# Fitting an antibody Fv to a DUF1858 domain

A surface that mixes acidic, basic and hydrophobic side chains with exposed backbone poses an awkward chemical problem: a binder has to pair the charges, cover the nonpolar patches and replace the hydrogen bonds to water that it displaces. The target here, a DUF1858 domain-containing protein from Bacillota, offered such a surface. All structures and binding outcomes below were computed, and none was measured.

Target: MAKLLDLNLTILELTTTYPELVSVLKDLGFEKITDPRIIQTAGRIMTIPKGCRIRKISMETVKQTCIDHGFTIIEEG

Starting Fv: VH: EVQLQESGPGLVKPSQSLSLTCTVTGYSITSRSLWNWLRQLPGNKLEWMGYINYDGDINYNPSLKRRISITRDTSKNQFFLQLNSVTTEDTATYYCARRDLSDHSHMDYWGQGTSVTVSS VL: DIQMTQTTSSLSASLGDRVTISCRASQDISGVLNWYQQKPDGTVKLLIYYSNNLQSGVPSRFSGSGSGTDYSLTISNLDQDDIATYFCQQATKRPSTFGGGTKLEIK

Binder residues are marked HC (heavy chain) or LC (light chain) and numbered sequentially along each chain; unmarked residues belong to the target. The starting Fv lay across the target's tail, T72 to G77, and also reached L4, D6, N8, E13 and K50. Each mutant was built on and compared with the reference, the best design up to that point.

## HC N59S with LC A91V, T92H and K93R

Predicted affinity increased. In CDR-L3, LC A91 had only grazed the tail, whereas valine formed main-chain hydrogen bonds with E75 and E76. LC H92 kept threonine's bond to the I73 backbone and added packing against I73, but lost the main-chain bond to E75. LC K93 had brushed E75, and its arginine replacement lay near the similarly charged K63. HC 59 had no lasting contact as either residue.

A closer fit along the tail may explain the gain, though no single change could be credited. This mutant became the reference.

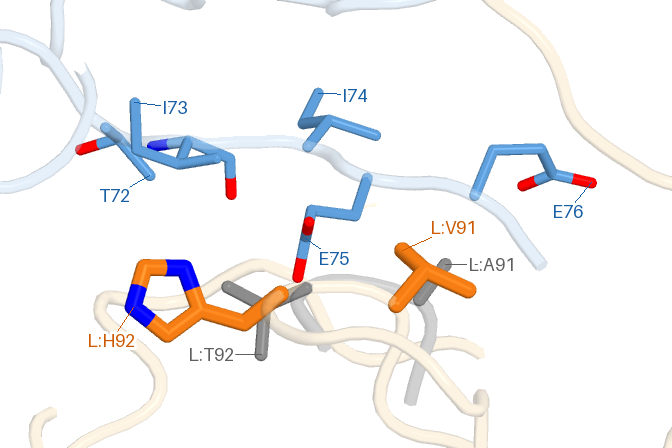
LC T92H and A91V beside target T72 to E76, with old side chains in gray, new ones in orange and target residues in blue. Throughout, dashed lines are the polar contacts of just the one model drawn; the text goes by what most predictions agree on, which may be fewer bonds.

## HC L101F

The calculation disfavored this mutant. Leucine in CDR-H3 rested against N8 and L9, and so did phenylalanine. The rigid ring found no new partner, and the contacts left the decline unexplained.

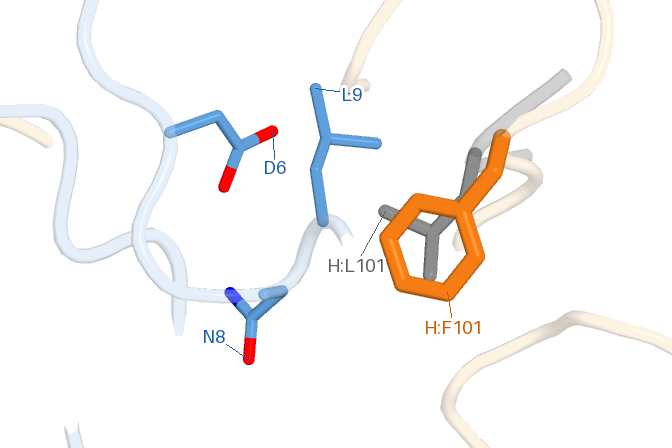
HC L101F near target D6, N8 and L9.

## HC L34Y and R99E

This pair was predicted to destabilize the complex severely, and no reliable binding geometry emerged. HC L34 had packed against N8, while HC R99 had formed a salt bridge with D6. Glutamate would put a negative charge near both D6 and E76, a plausible source of repulsion, although the larger tyrosine may also have contributed.

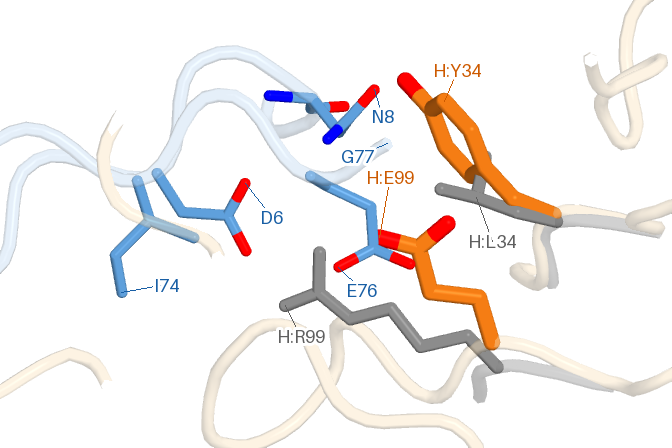
HC L34Y and R99E overlaid on the reference pose, near target D6, N8, E76 and G77.

## HC Y51V and LC V91A

The modelled interface improved. HC Y51 in CDR-H2 had hydrogen-bonded to N8; valine instead packed against the terminal G77, as HC N36 now did too. LC 91, back to alanine, kept its main-chain bond to E75 and packed against E76 in place of bonding to it. HC D57 switched its salt bridge from K50 to R53, and HC L101 lost touch with L9.

Smaller side chains may have let the end of the tail settle between the chains. Both changes entered the reference.

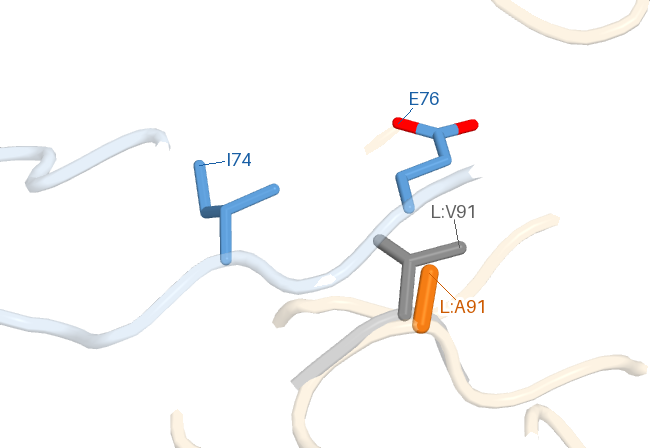
LC V91A beside target I74 and E76.

## HC S59N

Predicted affinity was essentially unchanged. Neither serine nor the original asparagine engaged the target steadily from this CDR-H2 position, so the earlier change here had probably mattered little. Serine stayed.

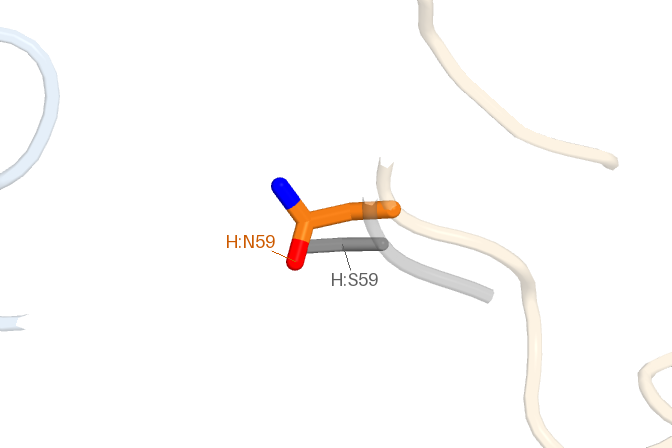
HC S59N, with no target residue near enough to be drawn.

## HC R32H, D55Y and R99H with LC H92V

The mutant underperformed badly in silico and could not be placed on the target with confidence. The changes removed the side chains that formed salt bridges from HC R32 to E13, HC D55 to K50, and HC R99 to D6 and E76, along with the histidine packed against I73. Histidine is shorter than arginine and mostly neutral, making it a weak partner for carboxylates. With so much altered, the cost could not be apportioned.

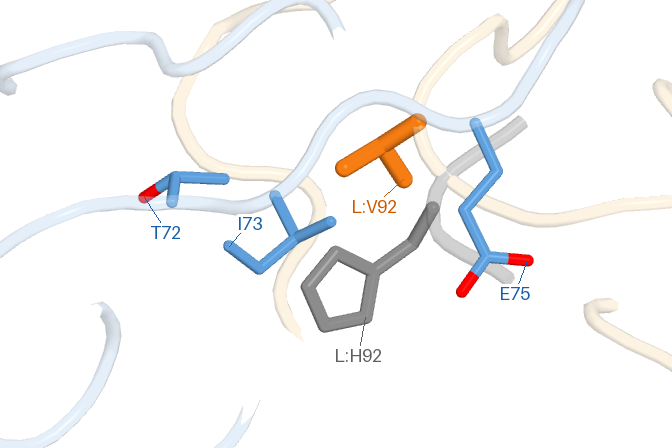
LC H92V beside target T72, I73 and E75.

## HC D57I and R99A

Predicted affinity decreased sharply, again without a trustworthy model of the complex. HC D57 had lain against K50 and paired with R53, and HC R99 had held D6 and E76. Neither nonpolar replacement could offer a countercharge, so either change might have been responsible.

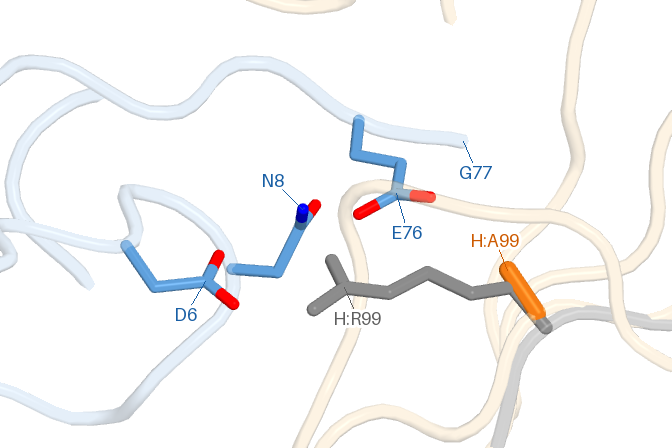
HC R99A overlaid on the reference pose, near target D6, N8, E76 and G77.

## LC V32P

The modelled interface deteriorated. Valine in CDR-L1 packed against I74. Proline touched both I74 and T72, but the hydrogen bond from LC Y50 to E76 disappeared. Proline's constrained backbone may have disturbed the local fit.

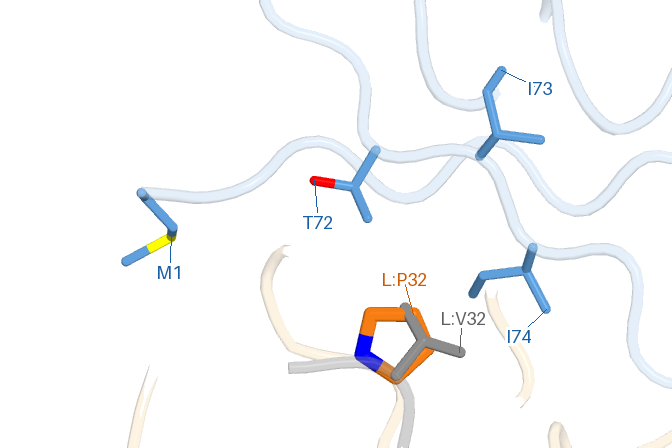
LC V32P near target M1, T72, I73 and I74.

## LC V32L

Leucine was also disfavored by the calculation. It still met I74, and HC N36 and LC A91 gained hydrogen bonds to the tail's backbone. However, LC Y50 again lost its bond to E76, HC W48 left G77, and LC R93 lost a salt bridge it made with E60 in the reference. Valine's compact shape seemed to suit the neighboring contacts better than either substitute.

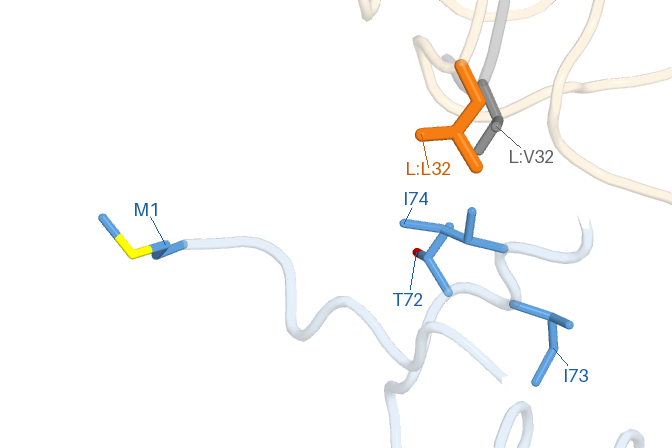
LC V32L near target M1, T72, I73 and I74.

## HC L101F in the HC V51 background

Here the change was predicted to destabilize the complex strongly. Leucine touched only N8, and phenylalanine reached L9 as well. Although LC A91 and R94 gained backbone bonds, LC N34 and Y50 both lost their hydrogen bonds to E76, and HC N36 left G77. The ring may have shifted the target, leaving the E76 carboxylate less well satisfied.

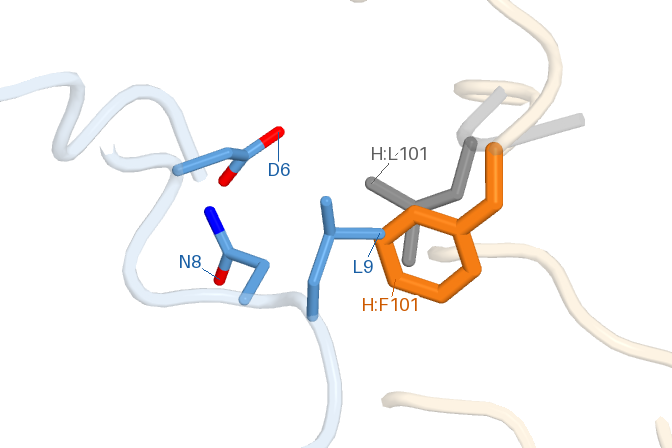
HC L101F near target D6, N8 and L9.

## HC R99G

Predicted affinity fell steeply, and no dependable pose was found. From CDR-H3, arginine had bridged to D6 and E76, packed against E76 and hydrogen-bonded to its backbone. Glycine removed that whole side chain and could also loosen the loop. Because this change stood alone, it suggested that losing the arginine was enough to account for the earlier collapses involving this position.

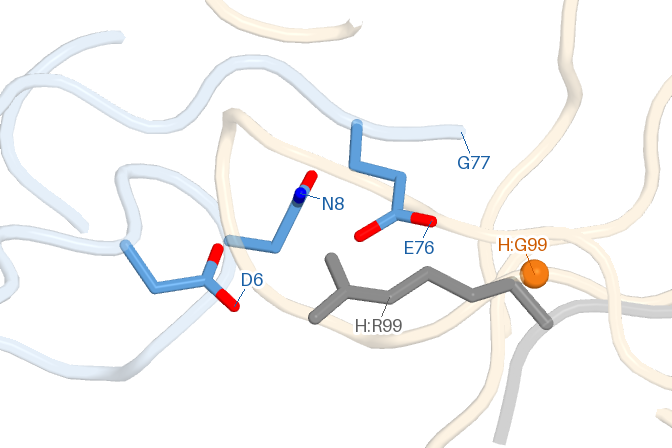
HC R99G overlaid on the reference pose, near target D6, N8, E76 and G77.

## HC V51Y with LC A91Y, H92T and R93K

This combination underperformed by a wide margin in silico. Apart from LC Y91, it restored starting residues. HC Y51 regained its bond to N8, but HC 51, L34 and N36 all stopped packing against G77. LC T92 kept the backbone bond to I73 without histidine's packing, and LC K93 gave up the E60 salt bridge.

LC Y91 added contact with I74 and a main-chain bond to E76, which did not compensate. Crowding of the tail by the tyrosines was one possible cause.

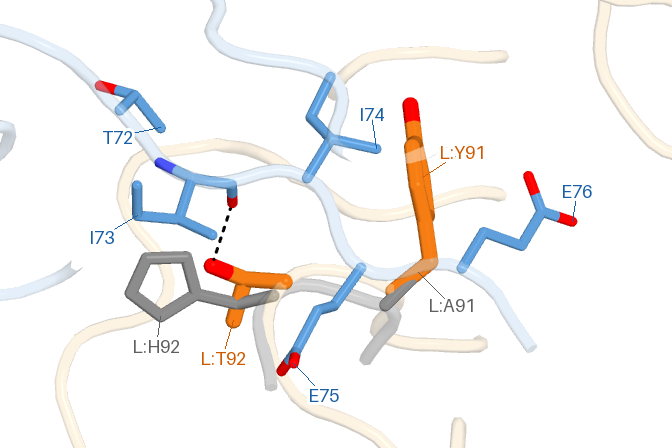
LC A91Y and H92T beside target T72 to E76.

## LC Y50A and R93Y

The modelled interface deteriorated greatly. LC Y50 in CDR-L2 had covered M1, L4 and I74 while hydrogen-bonding to E76, and alanine maintained none of this. LC Y93 traded arginine's E60 salt bridge for packing against I73. Elsewhere, new backbone bonds formed, but HC N36 and W48 left G77. Removing LC Y50 seemed the likelier cause, though it was never tested alone.

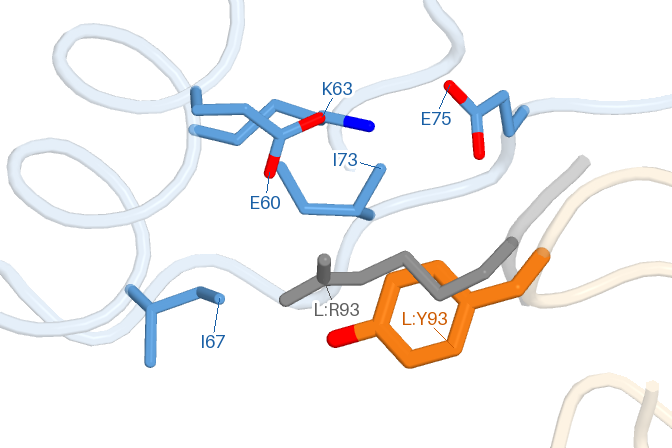
LC R93Y near target E60, K63, I67, I73 and E75.

## HC L34Y and LC V32I

The calculation strongly disfavored this pair. HC Y34 gained a hydrogen bond to N8 but lost leucine's contact with G77, and HC N36, W48 and V51 lost G77 too. LC I32 retained I74 and added T72. Extra bulk may have unseated the end of the tail, but the effects of the two changes could not be separated.

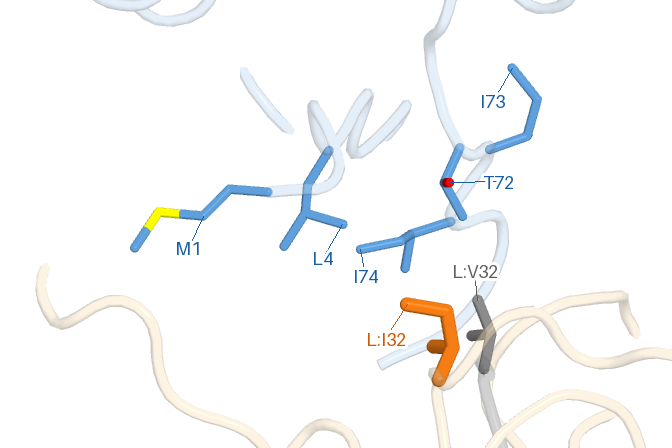
LC V32I near target M1, L4, T72, I73 and I74.

## LC R93L

Leucine outperformed arginine in silico. Arginine had paired with E60 at the price of lying close to the positive K63. Leucine gave up both interactions and packed against I73, while LC H92 gained a main-chain bond to E75 and LC Y50 added packing on E76. Nonpolar contact without repulsion apparently outweighed the salt bridge, and the change was kept.

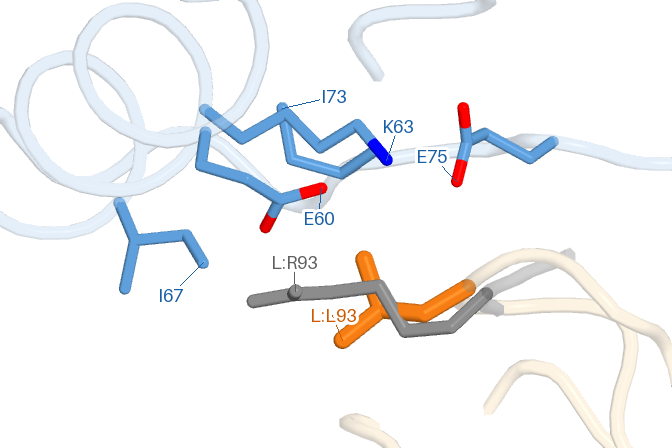
LC R93L near target E60, K63, I67, I73 and E75.

## The resulting Fv

The best design carried HC Y51V and N59S with LC T92H and K93L. Its interface was modelled with confidence, and its predicted affinity was far higher than that of the starting Fv.

Final Fv: VH: EVQLQESGPGLVKPSQSLSLTCTVTGYSITSRSLWNWLRQLPGNKLEWMGVINYDGDISYNPSLKRRISITRDTSKNQFFLQLNSVTTEDTATYYCARRDLSDHSHMDYWGQGTSVTVSS VL: DIQMTQTTSSLSASLGDRVTISCRASQDISGVLNWYQQKPDGTVKLLIYYSNNLQSGVPSRFSGSGSGTDYSLTISNLDQDDIATYFCQQAHLRPSTFGGGTKLEIK

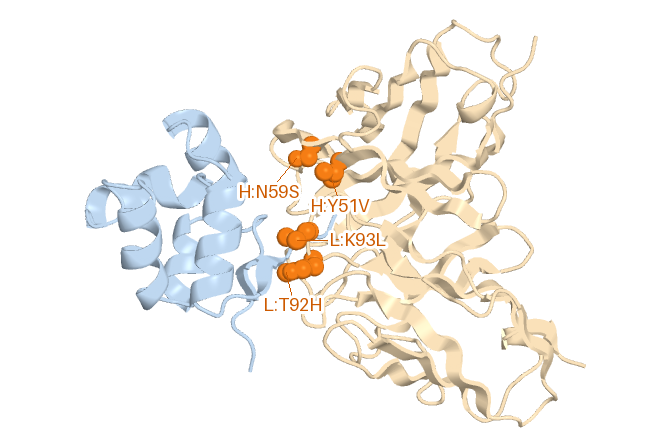
The final complex, with the target in pale blue, the Fv in pale orange and side chains that differ from the start as orange spheres.

## What the predictions favored

The predictions favored a binder that enclosed the target's tail. The clearest requirement was arginine at HC 99, facing D6 and E76, with HC H106, LC N34 and LC Y50 supplying further hydrogen bonds to E76. CDR-L3 bonded to the tail's backbone, with histidine at LC 92 and an uncharged, aliphatic leucine at LC 93 covering I73. Compact LC V32 and aromatic LC Y50 suited I74, while HC L34, N36, W48 and V51 surrounded G77. HC R32, D55 and D57 complemented the charges of E13, K50 and R53, though their individual worth was not isolated.

The calculations argued against replacing HC R99, putting phenylalanine at HC 101, or using proline or leucine at LC 32. Tyrosine at HC 34, HC 51 or LC 91 was also suspect, but only from combined changes. Extra contacts were generally poor trades when they came at the cost of the hydrogen bonds to E76 or the packing around G77.